# Molecular recognition of a bacterial probable transposase by an antibody Fv

The target was a probable transposase from bacteria: MAYTNLRVHLIWSTKDRKQWFFDEFQEELSAYIGGVLRKRKHSLLAAGGVEDHIHLLVSIHPAQSISDCVRDIKSNSSVWVHEHLTNLKSFQWQTKYGAFSVSESSVDSVKAYVANQKEHHKKLTFKEEFMAILRKHGIQFDPRYVFE

The starting Fv, with its heavy chain (HC) and light chain (LC) each numbered sequentially, was: VH: DVQLQESGPSLVKPSQTLSLTCSVTGDSITRRGWSWIRKFPGNRLEYMGYVAIDGSADYNPSLKSRISITRDTSKNQYYLDLNSVTTEDTATYYCANNFLEYWGQGTLVTVSA VL: DIVLTQSPATLSVTPGNSVSLSCRASQSIEKALHWYQQKSHESPRLLIKFAKFLHSGIPSRFSGSGSGTDFTLSINSVETEDFGMYFCQQSQEQPDTFGGGTKLEIK

This is the structural model for those sequences.
Amino acid sequence: MAYTNLRVHLIWSTKDRKQWFFDEFQEELSAYIGGVLRKRKHSLLAAGGVEDHIHLLVSIHPAQSISDCVRDIKSNSSVWVHEHLTNLKSFQWQTKYGAFSVSESSVDSVKAYVANQKEHHKKLTFKEEFMAILRKHGIQFDPRYVFE
Amino acid sequence: DVQLQESGPSLVKPSQTLSLTCSVTGDSITRRGWSWIRKFPGNRLEYMGYVAIDGSADYNPSLKSRISITRDTSKNQYYLDLNSVTTEDTATYYCANNFLEYWGQGTLVTVSA
Amino acid sequence: DIVLTQSPATLSVTPGNSVSLSCRASQSIEKALHWYQQKSHESPRLLIKFAKFLHSGIPSRFSGSGSGTDFTLSINSVETEDFGMYFCQQSQEQPDTFGGGTKLEIK
Repeated sequence: MAYTNLRVHLIWSTKDRKQWFFDEFQEELSAYIGGVLRKRKHSLLAAGGVEDHIHLLVSIHPAQSISDCVRDIKSNSSVWVHEHLTNLKSFQWQTKYGAFSVSESSVDSVKAYVANQKEHHKKLTFKEEFMAILRKHGIQFDPRYVFE
Repeated sequence: DVQLQESGPSLVKPSQTLSLTCSVTGDSITRRGWSWIRKFPGNRLEYMGYVAIDGSADYNPSLKSRISITRDTSKNQYYLDLNSVTTEDTATYYCANNFLEYWGQGTLVTVSA
Repeated sequence: DIVLTQSPATLSVTPGNSVSLSCRASQSIEKALHWYQQKSHESPRLLIKFAKFLHSGIPSRFSGSGSGTDFTLSINSVETEDFGMYFCQQSQEQPDTFGGGTKLEIK
């Protein structure tokens, strides 16, 4: 038996940052994503987003890869959107994603940040937010390509 | 529209293997996970296990040594094998997707000598 | 395994009246609780997902509430087609488990 506390802040946008991810569906989709994660023995600690991107704080099961976790979320949530939102049959997530480790001391602040996405994005675009997170985590990036 | 249909024997003898097929139409079996559920006489439901999108399976511990759930992506079918059955395995067996939104019609399997 | 206890076992109601069905979990399942209806000789029919979300095609007289360990399915103004068995199911922790059911019958 292993005792682990592996927390990851996951972030990605809709394809081309299209304004598809409407507020009235976010709560139900987040619950669905929680179910997807639990089937793989992960757990969802917080979820949030606005019309063009999503944030998830996830506790990762140590036997599973982050890339598989993200793939499960994206594929299952895309199916959910197509079945439940009949006018969004063209919905797609972006291919790439951000994944950032979260220390125990940062968990509560990350939860609050994830839960308050509408307020943050009254003044801040996804691109601005994502680049700020990359800098905070010391990740080198080329602004011309980071959102492909 | 996703549709599921169970098929297999309605009568199985004790100690034999119960083998059921679920045929899925209206979606590719590789796009989501799929479950088997059974309902005993007396209205008790039991979740038996599932096969995930990647083909891996997870089983109810109460059945772990006897159960196998597999799939054939070329036929768009998935399967239940339950070994060493007893009369206590008499139940109506259902296939469903992992979130139990789409259910087959159910098939009664009686285990009797 | 997480045990789900449904009460009452049988609920008799006159059509037009409202009812509430209870499901209690042996440990917190957060909001990972789902409700199903099953009539004689039919497959289970998903009603409510994740404690409160109405499944597509389900009449709005059905609603769900609760979190943690205590959950309620409410039927406002019961109709004759609503009689049958009702089950709760949890998906918080594997294996998924079901409650023992509540039979809703005409008074």

All structures, and all gains or losses in binding, were computed rather than measured.

## The second loops and LC position 92

The first mutant carried LC F53->K in CDR-L2, where the phenylalanine lay against target E27 and E28. With this edit introduced, predicted affinity fell sharply below that of the starting design, the initial running best. No reliable complex emerged. Lysine might seem suited to two glutamates, but the ring probably covered their methylene groups in a way a flexible, charged chain could not.

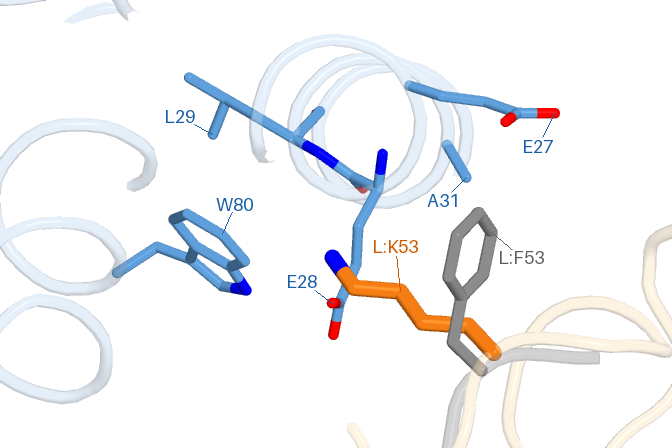
LC F53->K is overlaid on the earlier pose near target E27, E28 and W80, with the old side chain gray, the new one orange and target residues blue. These views use one predicted model apiece and draw its polar contacts as dashes; some don't hold up in repeat predictions, and the text doesn't count them.

HC D58->Y replaced a CDR-H2 aspartate that only grazed target K41. Adding it was expected to make binding much weaker. The Fv could not be placed with confidence, and so slight a contact hardly explained why; lost attraction to the lysine or crowding by the ring were both possible.

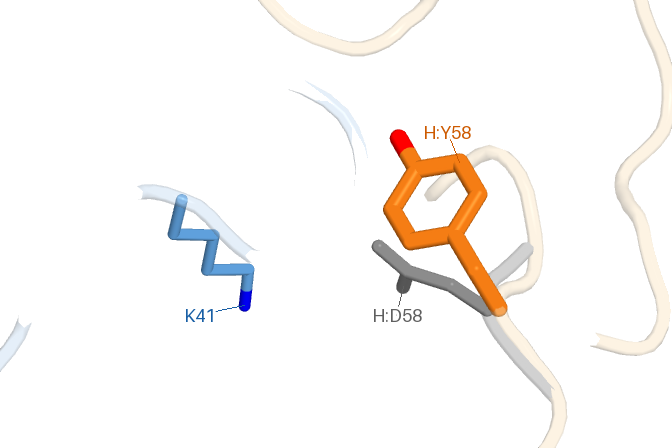
HC D58->Y is superimposed on the earlier pose beside target K41.

LC F53->N put a small, neutral amide in place of the ring covering target E27 and E28. In predicted binding, this was a large step backward from the running best. The pose became uncertain. Since asparagine added no charge, the missing ring seemed the likely fault.

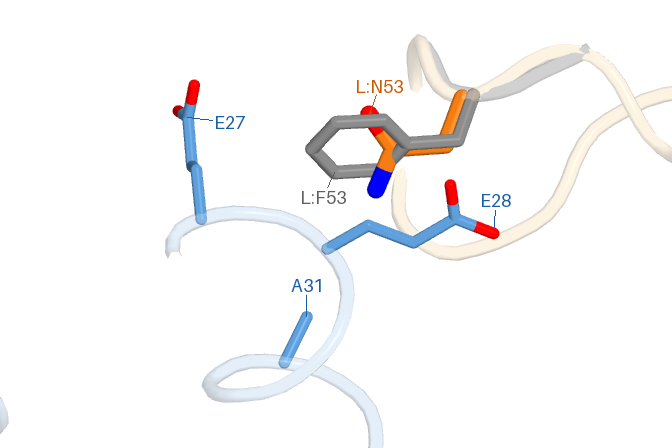
LC F53->N is laid onto the earlier pose near target E27, E28 and A31.

LC F53->E exchanged the same ring for an acid. The sequence containing it was predicted to bind far more loosely, and gave no dependable pose. Repulsion from target E27 and E28 may have compounded the loss of packing.

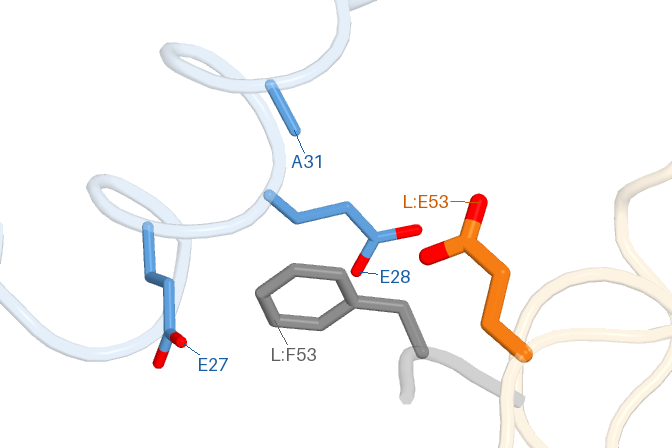
LC F53->E is shown with target E27, E28 and A31.

In CDR-L3, LC Q92->Y removed a glutamine that rested against target R38 and hydrogen-bonded to it. With tyrosine introduced, computed affinity dropped steeply, and the binding mode was unresolved. Tyrosine can stack on arginine, but here its rigid ring may not have fitted where the slender amide had.

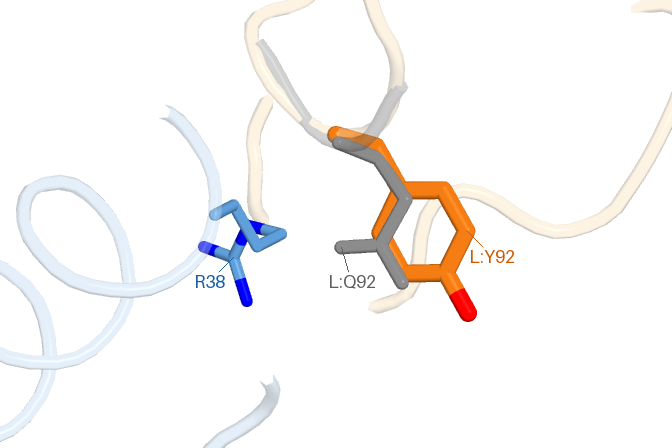
LC Q92->Y is shown beside target R38.

LC F53->H offered target E27 and E28 an imidazole instead of the phenyl ring they had touched. This edit was expected to weaken binding greatly. No trustworthy pose resulted, suggesting that a smaller, more polar aromatic ring was not enough.

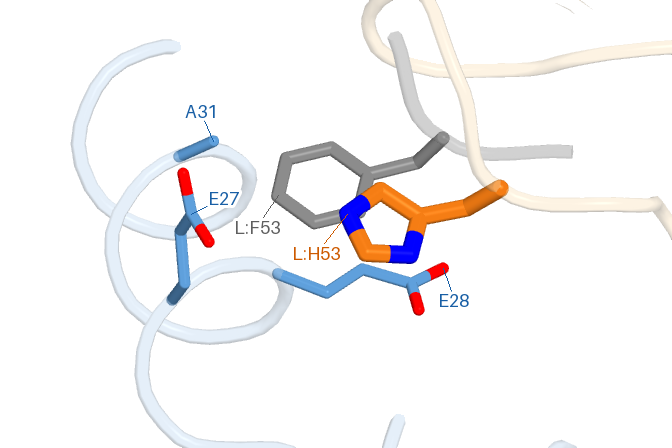
LC F53->H appears with target E27, E28 and A31.

One mutant combined HC Y102->A, at a CDR-H3 residue brushing target E83, with LC F50->M, at a CDR-L2 ring seated on target A31 and Y32. In modelled binding, the pair was a major setback. The complex was poorly defined, perhaps through lost aromatic packing, though neither edit could be blamed individually.

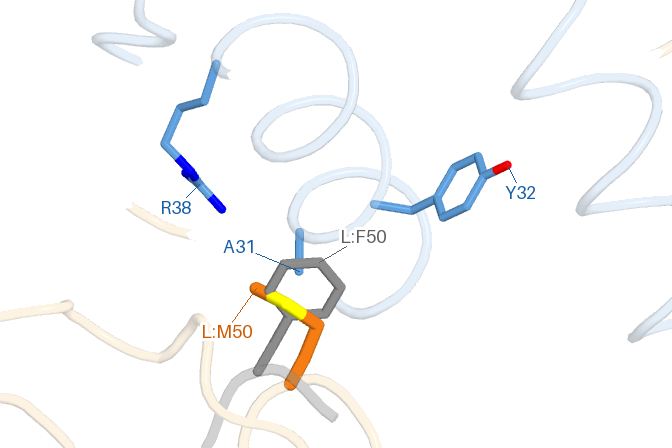
LC F50->M is shown near target A31, Y32 and R38.

LC F50->Q, made alone, replaced that ring on target A31 and Y32 with an amide. This sequence was predicted to hold the target much more loosely. No convincing pose remained, probably because glutamine was a poor cover for an alanine methyl group and a tyrosine ring. The starting design was still the running best.

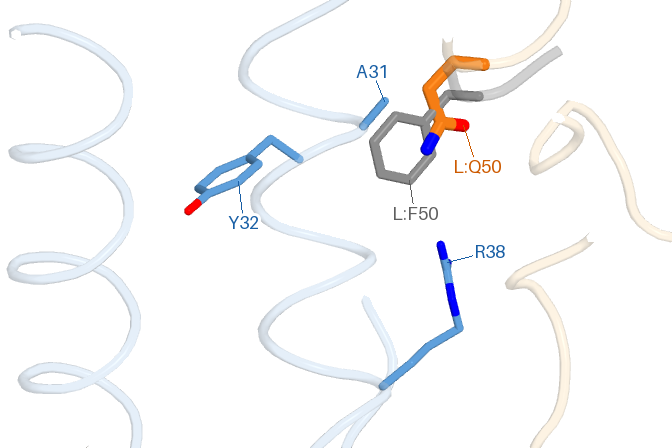
LC F50->Q appears near target A31, Y32 and R38.

## Around target residues 32 to 40

LC Q94->S shortened a CDR-L3 residue that hydrogen-bonded to the backbone of target R38 and K39. With serine introduced, predicted affinity rose, and the mutant became the running best. Serine made no persistent target contact, so the contacts did not explain the gain. A smaller side chain may have let the loop settle more comfortably.

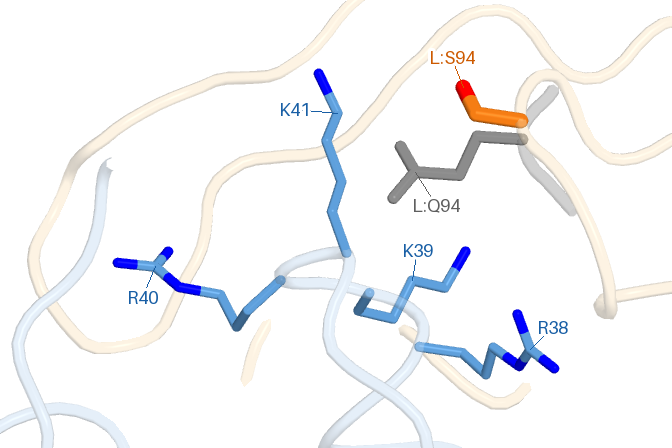
LC Q94->S is shown alongside target R38 through K41.

HC F99->M altered a CDR-H3 ring nestled against target Y32, G35 and V36. Adding it to the new running best was expected to make binding far weaker. The Fv lacked a well-defined placement. In these surroundings, flexible methionine apparently could not stand in for the ring.

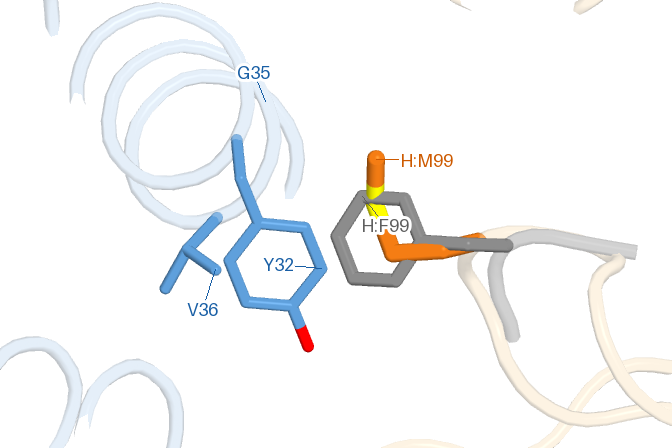
HC F99->M is shown with target Y32, G35 and V36.

The neighboring edit HC N98->E replaced an asparagine in marginal contact with target K39. In predicted binding, it improved on the running best and was carried forward with LC Q94->S. The glutamate lay along target K39 and formed a salt bridge with target R40. That arginine gave up its bonds to HC D54 and S56 and gained a hydrogen bond to HC Y50, while HC F99 gained contact with target K39. The longer, acidic side chain probably complemented this basic stretch in both reach and charge.

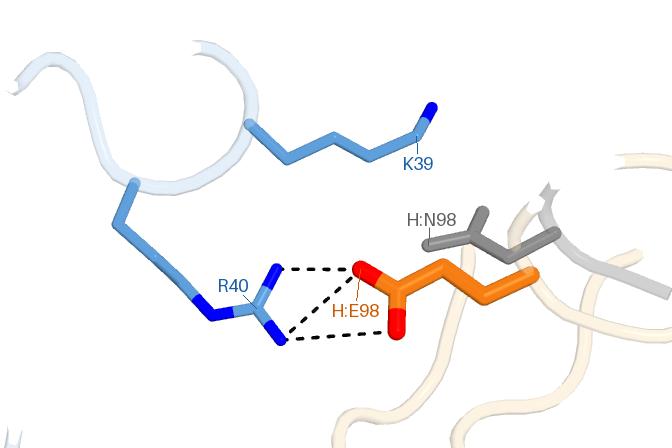
HC N98->E is shown beside target K39 and R40.

HC Y50->E changed a CDR-H2 tyrosine that leaned on target K39 and hydrogen-bonded to both its backbone and target R40. The resulting sequence was predicted to bind more loosely and was set aside. Glutamate still touched target K39 and formed a salt bridge with it, but both hydrogen bonds vanished. So did the bond from HC Y47 to target K39 and the contact between HC R31 and target V79. The new ion pair apparently did not repay those losses.

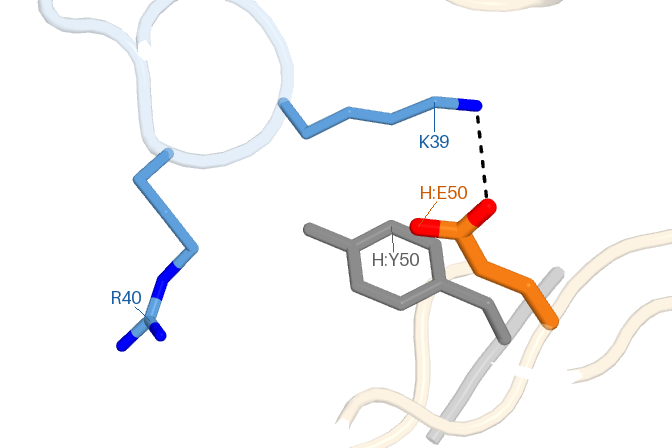
HC Y50->E appears beside target K39 and R40.

## Target E83 and the CDR-L2 surface

HC R32->N removed a CDR-H1 salt bridge to target E83, while LC F50->T replaced the ring now touching target A31, Y32 and G35. With both introduced, computed affinity fell far below that of the running best, leaving no credible pose. Lost charge pairing, lost nonpolar coverage or both could have been responsible.

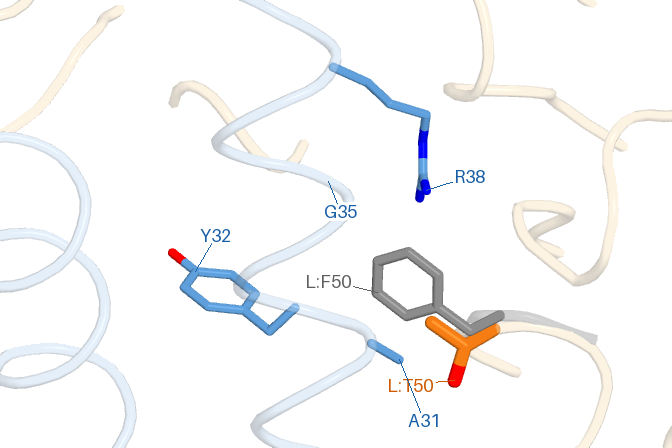
LC F50->T is overlaid on the earlier pose near target A31, Y32, G35 and R38.

HC Y102->F took the hydroxyl from a tyrosine that by now lay against target E83 and hydrogen-bonded to it, and LC F53->L replaced the ring on target E27 and E28. Together they were expected to weaken binding severely. The complex could not be modelled reliably. Both edits looked conservative, but the hydroxyl, the flat ring or both may have mattered.

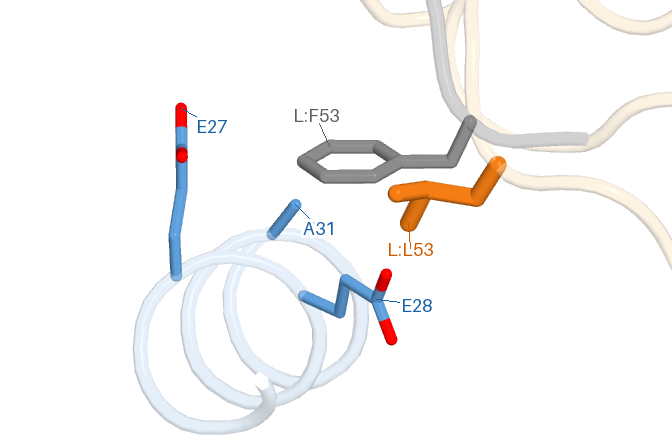
LC F53->L is shown with target E27, E28 and A31.

## CDR-L1 and the third loops

LC A32->W enlarged a CDR-L1 residue that scarcely reached target R38. In predicted binding, it was neither a clear gain nor a clear loss, and the running best stood. Tryptophan spread over target G34, G35 and R38. There seemed to be room for it, though the cost of burying polar groups may have offset the added contact.

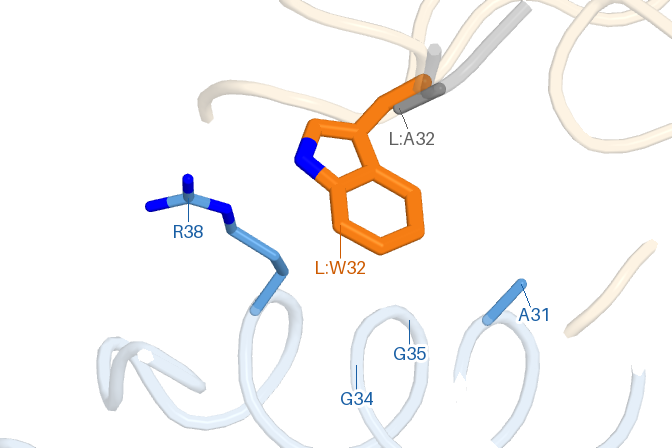
LC A32->W is shown near target A31, G34, G35 and R38.

LC E30->D shortened a CDR-L1 acid that had no lasting contact with the target. The sequence containing it was predicted to bind about as tightly as before, and was not retained. Aspartate also stayed clear of the target and preserved the charge, which probably explained the indifference.

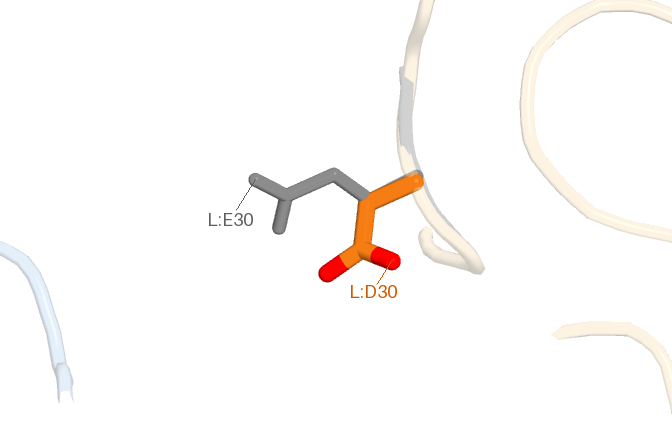
LC E30->D is shown with no target residue close enough to draw.

HC F99->M returned, paired with LC S91->D in CDR-L3. The phenylalanine now contacted target Y32, G35, V36 and K39, and the serine's backbone hydrogen-bonded to target R38. With both edits introduced, predicted affinity rose, and the mutant became the running best. LC D91 kept the backbone bond and added a salt bridge to target R38, while HC M99 held the ring's contacts except target K39.

Elsewhere, the HC R31 backbone gained a hydrogen bond to target S75, HC E101 gained one to target Y32, and HC I53 met target D72. Hydrogen bonds from HC Y47 to target K39 and from HC Y50 to target R40 disappeared, as did the salt bridge between LC K49 and target E28. The new bridge to target R38 may have steadied a pose that accommodated methionine. However, LC S91->D was never tried alone, and HC N98->E had arrived since the earlier methionine mutant, so credit could not be apportioned.

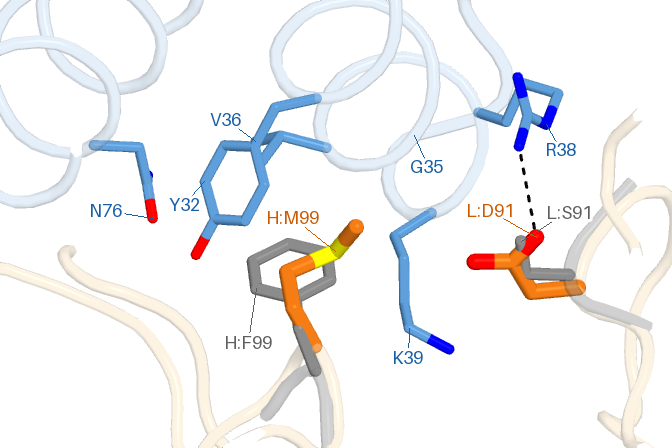
HC F99->M and LC S91->D are shown with target Y32, G35, V36, R38 and K39.

## The whole interface

The best design carried HC N98->E, HC F99->M, LC S91->D and LC Q94->S, and was predicted to bind far better than the start. Its sequence was: VH: DVQLQESGPSLVKPSQTLSLTCSVTGDSITRRGWSWIRKFPGNRLEYMGYVAIDGSADYNPSLKSRISITRDTSKNQYYLDLNSVTTEDTATYYCANEMLEYWGQGTLVTVSA VL: DIVLTQSPATLSVTPGNSVSLSCRASQSIEKALHWYQQKSHESPRLLIKFAKFLHSGIPSRFSGSGSGTDFTLSINSVETEDFGMYFCQQDQESPDTFGGGTKLEIK

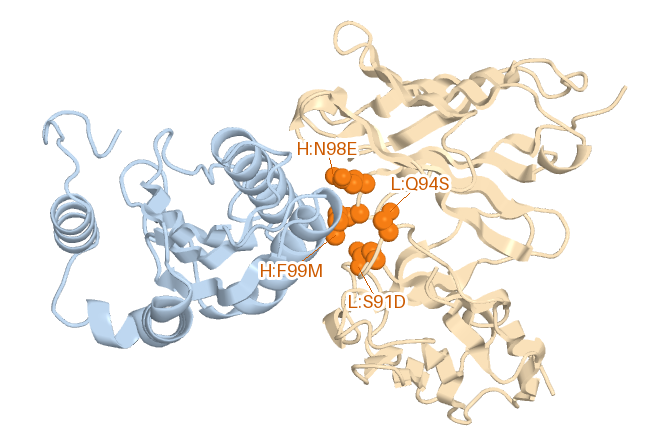
The whole final complex shows the target in pale blue and the binder in pale orange, with side chains that differ from the start as orange spheres.

The predictions favored well-placed acids along the target's basic stretch: LC D91 for target R38, the original LC D96 for target K39, and HC E98 for target R40. Beside them, they preferred tyrosine at HC 50, aspartate at HC 58, glutamine at LC 92 and a small serine at LC 94, each over one alternative.

They also favored nonpolar cover along the same target helix, with LC F53 on target E27 and E28, LC F50 on target A31 and Y32, and a hydrophobic HC 99 on target Y32, G35 and V36. Methionine served there only in the design containing HC E98 and LC D91. HC R32 and Y102 supplied a salt bridge and a hydrogen bond to target E83, although neither was tested alone.

The predictions argued against trading the CDR-L2 rings for polar or charged side chains, giving up HC Y50 for a salt bridge, or placing tyrosine at HC 58 or LC 92. Extra bulk at LC 32 brought no evident benefit. Complementary charge was favored where it built on existing contacts, and disfavored where it displaced a well-seated ring.